Interviewer: The target is the DUF2344 domain-containing protein from an unclassified Candidatus Omnitrophota bacterium. Its sequence is: MNDIKFPLKVRFYKGNDMRYFSALDLVRVFERALRRTSLPLYFTKGFSPRVKMSFSRALKLGVEGEIEVTFYFTREISADELKGKLSSQLPDGLIMAD
The starting 90-residue minibinder is: GKYYKKKIVVKSKKQFKKLIDILDDLNADISEDDFTVEDGKLVLEVVMVVSENDTALMIYTKNGEASVVDYDDLKDYLAENEVEIEIEDQ

Modelled complex:
């Protein structure tokens, strides 16, 4: 039970400039932005821990449009708290949806 | 990026358990239930996404989640842990 994680599913609009990003580039963008927030991030276990996240099965790359991402935290985080802390850390082409 | 339907093929239960642990370390929460059995082998369907500077595996659970795994990292972990898998075209 020491390994409890609190998921928060959120939607973003991925704009035109972000359509060139690879899947891994997108993950790196989110990880870097999240690390700047001081939010209590849940990290994967293992030798090189990573910020845990997952995507909707409908994720489409190479085009602009809406994406859905689940982030994981070590305590419950509201969508409003996440938006307030994360939005300013994202590149211009990646905007949290309501 | 270009998308290719692939399958990961695991020939033994010992290799399977190691693969699950590796995938967990690489941000993929995959369980035995996500695999199928084909010709006595355990099979996981994935999508390989090849981009200019990297290659990712998109790995799907039955519950509709997608995990993005760095293919180069997977290869390194497999080699370091002496795990053998095959990646085949769908």
């Amino acid at each position: 039970m020491n390994d409890i994680k609190f998921p928060l599913k959120v939607r973003f609009y991925k704009g035109n400039d972000m359509r060139y990003f690879s899947a891994l580039d997108l993950v790196r963008v989110f990880e870097r932005a999240l690390r700047r927030t001081s939010l209590p991030l849940y990290f994967t276990k293992g030798f090189s821990p990573r910020v845990k996240m997952s995507f909707s099965r409908a994720l489409k790359l190479g085009v602009e449009g809406e994406i859905e991402v689940t982030f994981y935290f070590t305590r419950e985080i509201s969508a409003d708290e996440l938006k307030g802390k994360l939005s300013s850390q994202l590149p211009d082409g990646l905007i949290m949806a309501d | 990026g270009k998308y290719y339907k692939k399958k990961i093929v695991v020939k033994s239960k010992k290799q399977f358990k190691k693969l699950i642990d590796i995938l967990d370390d690489l941000n993929a929460d995959i369980s035995e239930d996500d695999f199928t059995v084909e010709d006595g082998k355990l099979v996981l369907e994935v999508v390989m996404v090849v981009s200019e500077n990297d290659t990712a595996l998109m790995i799907y659970t039955k519950n509709g989640e997608a995990s993005v795994v760095d293919y180069d990292d997977l290869k390194d972990y497999l080699a370091e842990n002496e795990v053998e898998i095959e990646i085949e075209d769908q």

Designer: Nobody has measured binding here; the structures and the effects of the edits alike are computed by a structure prediction model.

Interviewer: The first variant makes one edit, V68R, on the binder's fifth strand. What happens?

Designer: It is predicted to leave binding about the same, so the template stays as it is. Val68 packs against the target's Ala23, Leu24, Val27 and Phe55. Arg68 keeps only Leu24 and sits near the target's Arg50, a like charge. The pose also shifts, and the binder's Asp25 and Asn27 gain backbone hydrogen bonds to the target's Lys45 and Lys52. Those gains may offset the lost greasy contact.

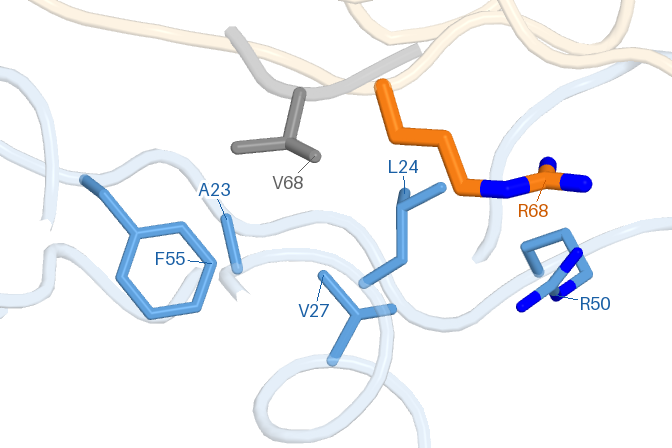
Close-up of V68R, with the old side chain in gray, the new one in orange and the target's Ala23, Leu24, Val27, Arg50 and Phe55 in blue. The close-ups each come from a single predicted structure, whose polar contacts are dashed; the discussion ignores those that don't recur across predictions.

Interviewer: Next, two tryptophans go in together: Y60W on strand 4 and E65W on strand 5.

Designer: This variant is expected to be a weaker binder, and the template is kept. Trp60 still packs on the target's Arg57, as Tyr60 does. Glu65 hydrogen-bonds to the target's Ser54, whereas Trp65 packs on Lys9, Ser54 and Thr70. One plausible reason is that a large, uncharged ring replaces an acid beside a lysine. The binder's Asp73 also loses its salt bridge with Arg50, and the two edits can't be separated.

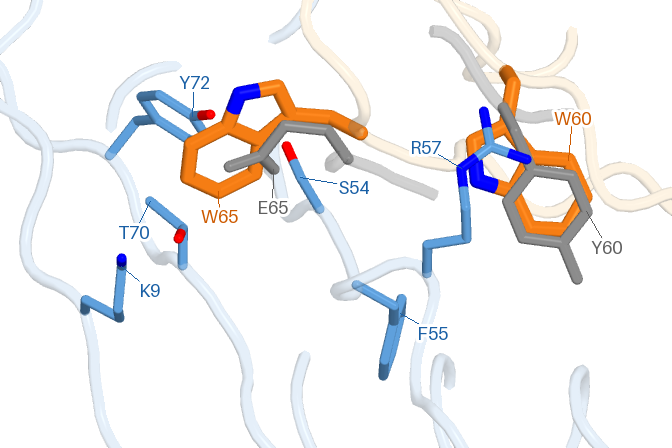
Close-up of Y60W and E65W, with the target's Lys9, Ser54, Phe55, Arg57, Thr70 and Tyr72.

Interviewer: Then come neighbors on strand 4, D54K and T55V.

Designer: The pair is computed to be unfavorable, so neither edit is carried forward. Asp54 hydrogen-bonds to the target's Ser22, packs on Leu24 and forms a salt bridge with Arg28, despite lying close to the like-charged Asp25. Lys54 only grazes Leu24 and Arg28. Swapping an acid for a base beside an arginine probably hurts. Residue 55 has slight contact with Leu24 either way, but its share of the effect isn't isolated.

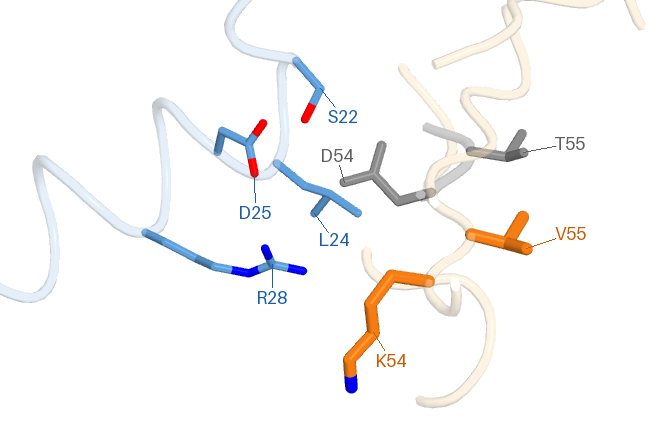
Close-up of D54K and T55V, with the target's Ser22, Leu24, Asp25 and Arg28.

Interviewer: What about D25Y on helix 1 combined with D70M on strand 5?

Designer: Binding is predicted to weaken greatly, and the template doesn't change. Asp25 has light contact with the target's Thr44, Lys45, Gly46 and Arg50; Tyr25 packs on Lys45. Asp70 packs on Leu24 and pairs with Arg28, while Met70 packs on Arg50 instead. The whole pose shifts, and Asp54 loses its contacts with Ser22 and Leu24. Losing two acids near basic target residues may contribute, though the variant can't say which edit matters more.

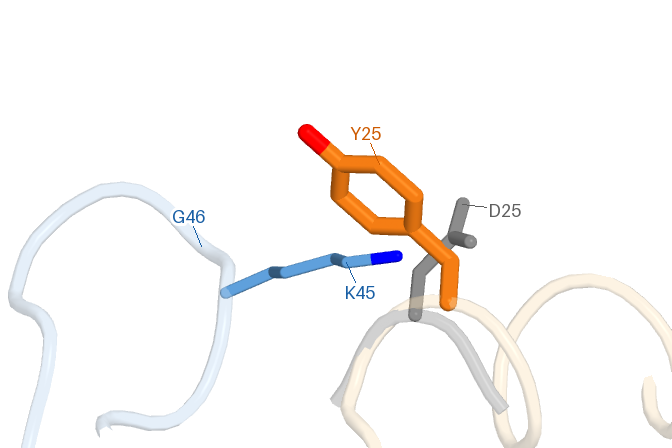
Close-up of D25Y, with the old binder laid onto the new pose and the target's Lys45 and Gly46.

Interviewer: D25Y returns, this time with G64Y on strand 5. How does that compare with the template?

Designer: It is expected to be a weaker binder, so both edits are dropped. Tyr25 now packs on the target's Phe47. Gly64 shares a backbone-to-backbone hydrogen bond with Arg57; Tyr64 loses it and merely brushes Phe55 and Ser56. Asn27 gains hydrogen bonds to Thr44 and the backbone of Ser48, yet Asp54 and Asp70 both lose their salt bridges with Arg28. Perhaps the bulky side chain at 64 disturbs the strand pairing, but that remains a guess with two edits present.

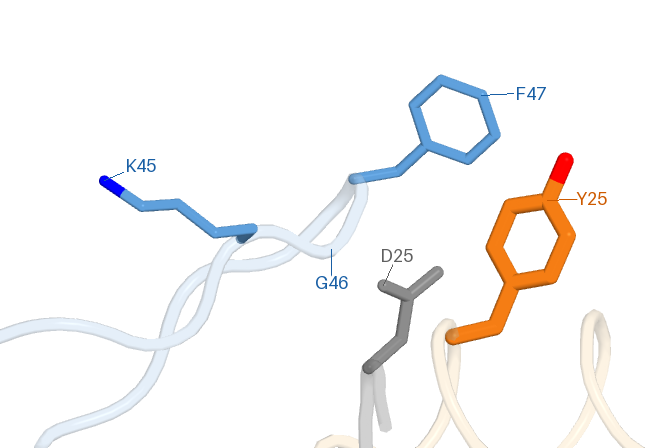
Close-up of D25Y, with the target's Lys45, Gly46 and Phe47.

Interviewer: Now a single edit on helix 1, L26N.

Designer: No real change in binding is predicted, and the template still holds Leu26. That leucine has only slight contact with the target's Arg50, and Asn26 has no steady contact at all. Elsewhere, Asp25 begins to pack on Gly46, while Asn27 loses its hydrogen bond to the backbone of Val51 and Asp73 its salt bridge with Arg50. The small effect suggests that position 26 itself contributes little.

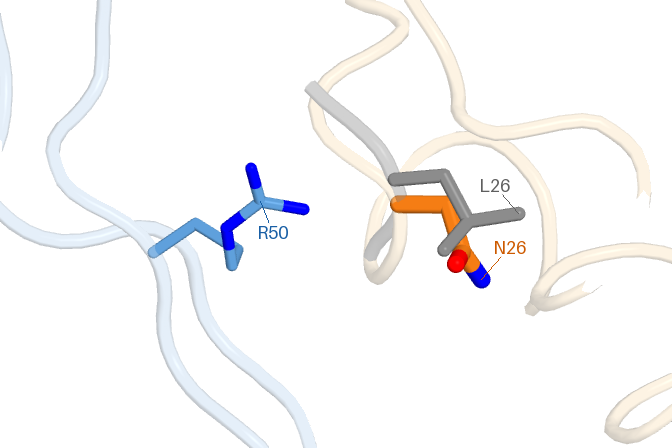
Close-up of L26N, with the target's Arg50.

Interviewer: The next variant pairs N27W, in the loop after helix 1, with A66Q on strand 5.

Designer: It is computed to be strongly unfavorable, and the template stands. Asn27 packs on the target's Thr44 and Lys52 and hydrogen-bonds to the backbone of Val51. Ala66 shares a backbone-to-backbone hydrogen bond with Phe55. With both edits, the model can't settle on a reliable binding arrangement, so any new contacts would be unreliable. Both replacements are larger, which may crowd the interface, but the culprit can't be identified.

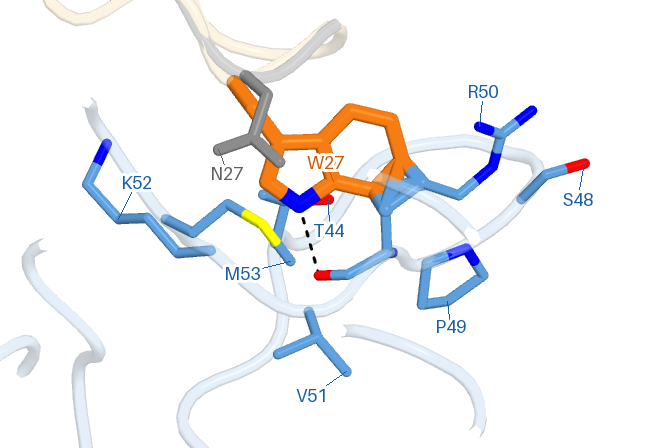
Close-up of N27W, with the target's Thr44, Ser48, Pro49, Arg50, Val51, Lys52 and Met53.

Interviewer: Suppose residue 27 becomes acidic instead: N27E, along with D73S on helix 2.

Designer: The prediction is a much weaker binder, and neither edit is kept. Glu27 does make a salt bridge with the target's Arg50, a hydrogen bond to that residue's backbone, and packing against Thr44 and Arg50. Ser73, however, loses the salt bridge that Asp73 makes with Arg50. Asp54 and Asp70 also lose theirs with Arg28. The new charge pair doesn't make up for the change overall, and the contacts don't fully explain so large a drop.

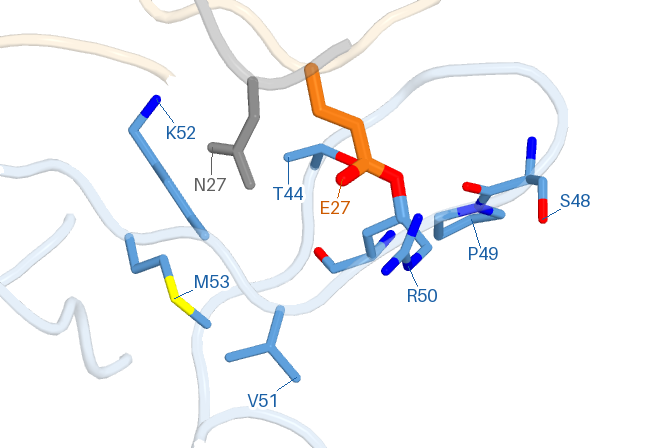
Close-up of N27E, with the target's Thr44, Ser48, Pro49, Arg50, Val51, Lys52 and Met53.

Interviewer: Here is a subtle one on strand 5: S67T, alone.

Designer: This edit is predicted to strengthen binding, so S67T enters the template. Ser67 has no steady target contact, and Thr67 just grazes Met53. The larger changes are elsewhere: Asn27 trades its bond to the backbone of Val51 for hydrogen bonds to Thr44 and to the backbones of Gly46 and Ser48. Asp54 and Asp70 lose their salt bridges with Arg28, so those losses need not be decisive. The richer bonding by Asn27 may help, but how residue 67 would cause it isn't clear.

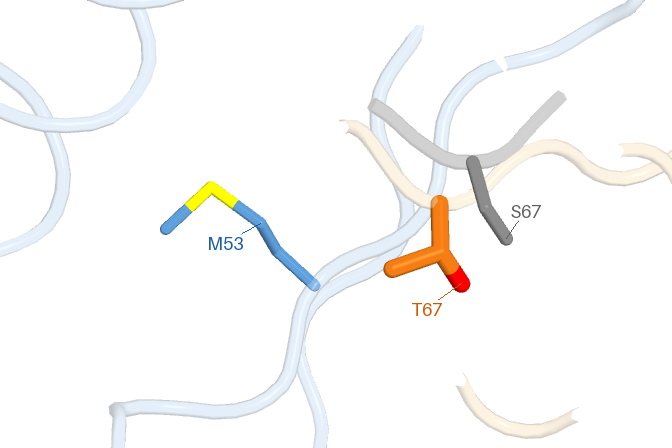
Close-up of S67T, with the target's Met53.

Interviewer: On the template with Thr67, V68I and D70F are made together on strand 5.

Designer: They are expected to give a much weaker binder, and the template keeps Val68 and Asp70. Ile68 still packs on the target's Val27 and Phe55 but loses Ala23. Phe70 gains contact, touching Leu24, Val27 and Arg50 where Asp70 packs only on Leu24. Even so, the pose shifts and Asn27 loses its three hydrogen bonds to the Thr44–Ser48 loop. A bulky aromatic in place of a small acid may force that shift, although V68I is present too.

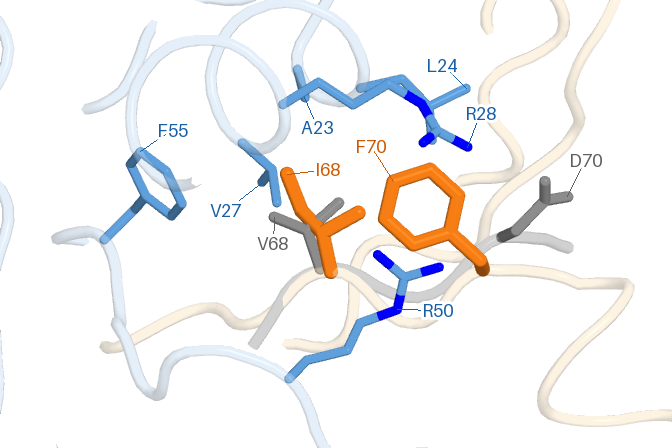
Close-up of V68I and D70F, with the target's Ala23, Leu24, Val27, Arg28, Arg50 and Phe55.

Interviewer: Next is N27R, with D54E on strand 4.

Designer: Binding is predicted to be far weaker, so the template is unchanged. Asn27 is the residue bonding to Thr44 and the backbones of Gly46 and Ser48, and it packs on Arg50. Asp54 bonds to Ser22 and packs on Leu24. The variant yields no dependable pose from which to read replacement contacts. Arg27 would add a long, positive side chain in a region that contains the target's Lys45 and Arg50, a likely source of repulsion, but D54E can't be excluded.

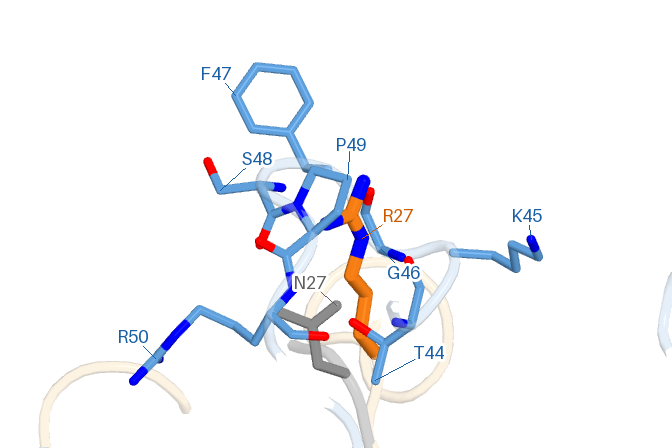
Close-up of N27R laid onto the earlier design's pose, with the target's Thr44, Lys45, Gly46, Phe47, Ser48, Pro49 and Arg50.

Interviewer: What do G64L and E65I do, side by side on strand 5?

Designer: Together they are computed to be unfavorable, and neither is adopted. Leu64 preserves the backbone pairing with the target's Arg57 and even packs on that residue. Glu65, in this template, makes a salt bridge with Lys9 and a hydrogen bond to Ser54. Ile65 only skims Ser54 and Phe55. Replacing a charged, polar side chain with a greasy one here probably costs more than Leu64 returns.

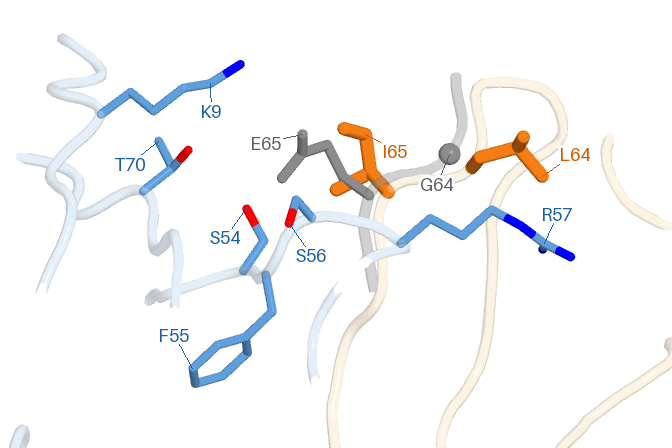
Close-up of G64L and E65I, with the target's Lys9, Ser54, Phe55, Ser56, Arg57 and Thr70.

Interviewer: Two small edits follow: G1S at the very start of the chain and D24N on helix 1.

Designer: The pair is predicted to strengthen binding, and both join S67T in the template. Gly1 has no steady contact, whereas Ser1 packs on the target's Leu61. Residue 24 has only light contact with Gly46, before and after. The added contact from Ser1 may help, but D24N also removes a negative charge, and the credit can't be divided.

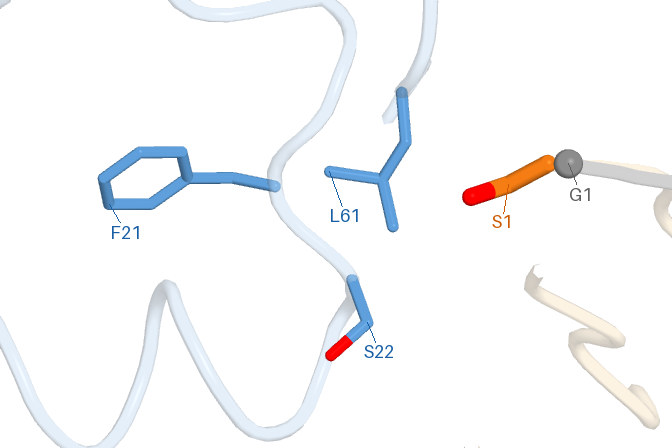
Close-up of G1S, with the target's Phe21, Ser22 and Leu61.

Interviewer: From that template, D54M and E65Q are made together.

Designer: This variant is expected to be a much weaker binder, and the template keeps both acids. Met54 packs on the target's Ser22 and Leu24 but loses Asp54's hydrogen bond to Ser22. Gln65 keeps the bond to Ser54, while Glu65's salt bridge with Lys9 and its bond to Thr70 disappear. Losing two negative charges at a site with basic residues is a plausible cause, with the shares unknown.

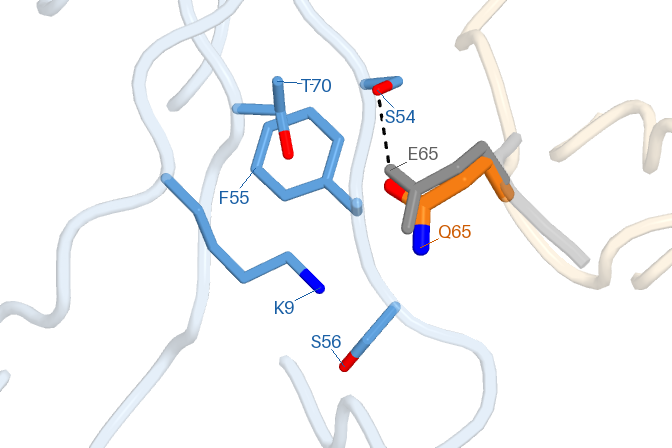
Close-up of E65Q, with the target's Lys9, Ser54, Phe55, Ser56 and Thr70.

Interviewer: D70L comes by itself. Does that tell us more about position 70?

Designer: Yes: the single edit is computed to be strongly unfavorable, so Asp70 stays. Asp70 packs on the target's Leu24, and Leu70 hardly reaches it. Asp54 gains a salt bridge with Arg28 but loses its bond to Ser22, and Tyr3 loses its bond to the backbone of Leu61. A polar, acidic side chain seems to matter here, perhaps because Arg28 and Arg50 are in the neighborhood.

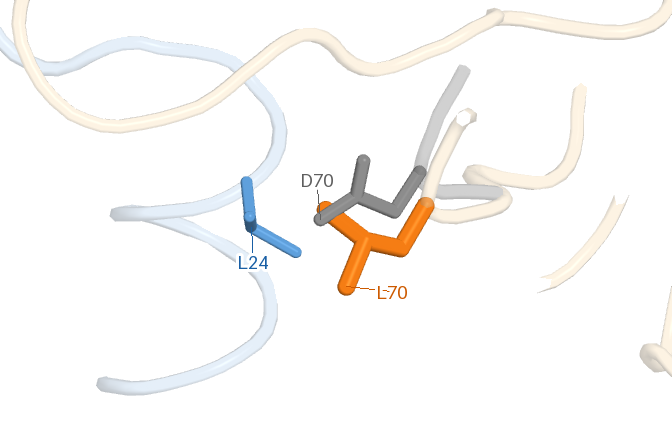
Close-up of D70L, with the target's Leu24.

Interviewer: And N24Q on helix 1 with Y60D on strand 4?

Designer: Binding is predicted to weaken, and the template retains Asn24 and Tyr60. Gln24 touches the target's Gly46 as lightly as Asn24 does. Asp60 still packs on Arg57 and adds a salt bridge with it. Yet Met58 no longer packs on Leu59, nor Val68 on Ala23. Losing the aromatic ring may outweigh the new charge pair, but the contacts don't settle it.

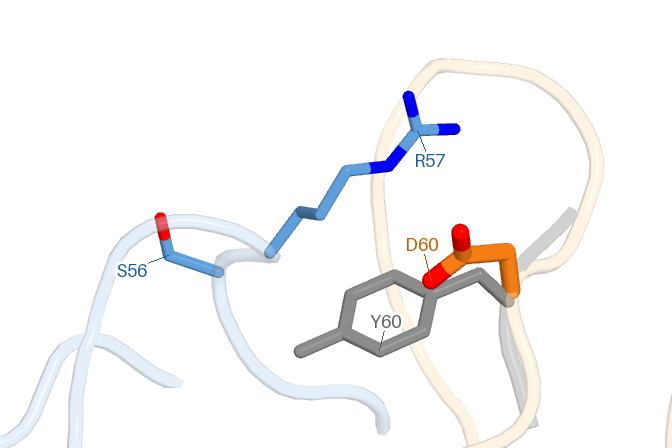
Close-up of Y60D, with the target's Ser56 and Arg57.

Interviewer: Now D54T and G64Y, on strands 4 and 5.

Designer: They are expected to make a far weaker binder, so neither is accepted. Asp54's hydrogen bond to the target's Ser22 and its packing on Leu24 shrink to glancing contact from Thr54. Tyr64 brushes Phe55 and Ser56, much as Gly64 does. Further away, Glu45 loses its salt bridge with Arg57 and Met58 its packing on Leu59. The loss of the acid at 54 is a reasonable suspect, though not an isolated one.

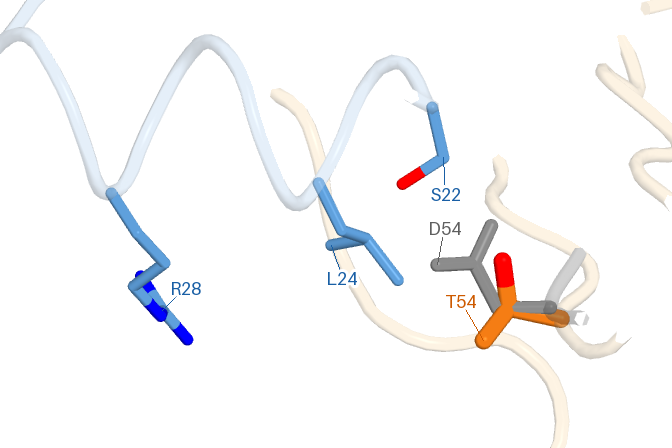
Close-up of D54T, with the target's Ser22, Leu24 and Arg28.

Interviewer: What about V49I on strand 3?

Designer: It is predicted to be neutral, and Val49 remains in the template. Both side chains pack on the target's Ala23. Tyr3 gains a hydrogen bond to the backbone of Gly62 but stops packing on Leu61, and Val68 loses Ala23 and Leu24. Adding a little greasy bulk at 49 seems to bring no net advantage.

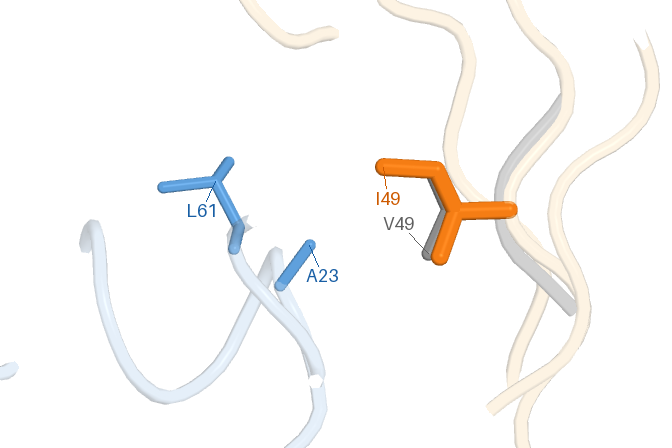
Close-up of V49I, with the target's Ala23 and Leu61.

Interviewer: Which design is the overall best, then?

Designer: The template carrying G1S, D24N and S67T, which is predicted to bind far more strongly than the starting design. Its sequence is: SKYYKKKIVVKSKKQFKKLIDILNDLNADISEDDFTVEDGKLVLEVVMVVSENDTALMIYTKNGEATVVDYDDLKDYLAENEVEIEIEDQ

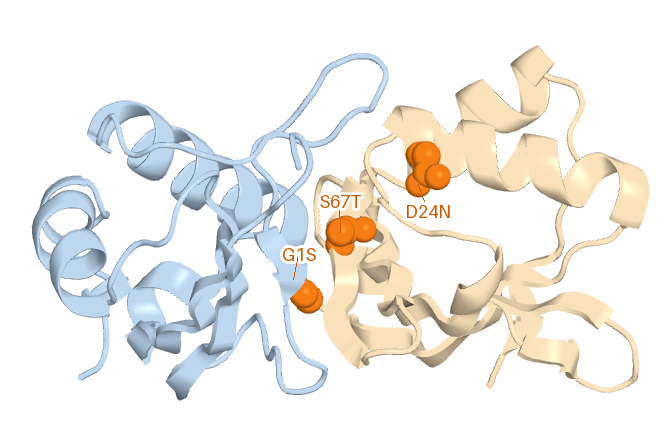
The whole final complex, with the target in pale blue, the binder in pale orange and the side chains that differ from the start as orange spheres.

Interviewer: What does this target want from a binder?

Designer: The predictions favor acids facing its basic patches. Asp70 has the clearest support: leucine alone is strongly unfavorable there, and methionine and phenylalanine also fail in combinations. Asp54, near Ser22, Leu24 and Arg28, and Glu65, near Lys9, Ser54 and Thr70, look similar, but every edit to them came with another.

At position 27, the predictions favor a compact, polar asparagine that can bond to the Thr44–Ser48 loop. Tryptophan, glutamate and arginine all do badly there, each with a partner edit. Tyr60 against Arg57 and a small residue at 64 are also best left alone, with the same caution.

Greasy contacts still matter: Val49, Ala56, Met58 and Val68 cover Ala23, Leu24, Leu59 and nearby residues. Yet V68R and V49I are near neutral, so these positions may tolerate some change. Gentle edits at the margins, such as S67T alone or G1S with D24N, are the ones predicted to help. What the predictions advise against is trading the acids for greasy or basic side chains, or forcing bulk into position 27, even when the new residue appears to make more contact.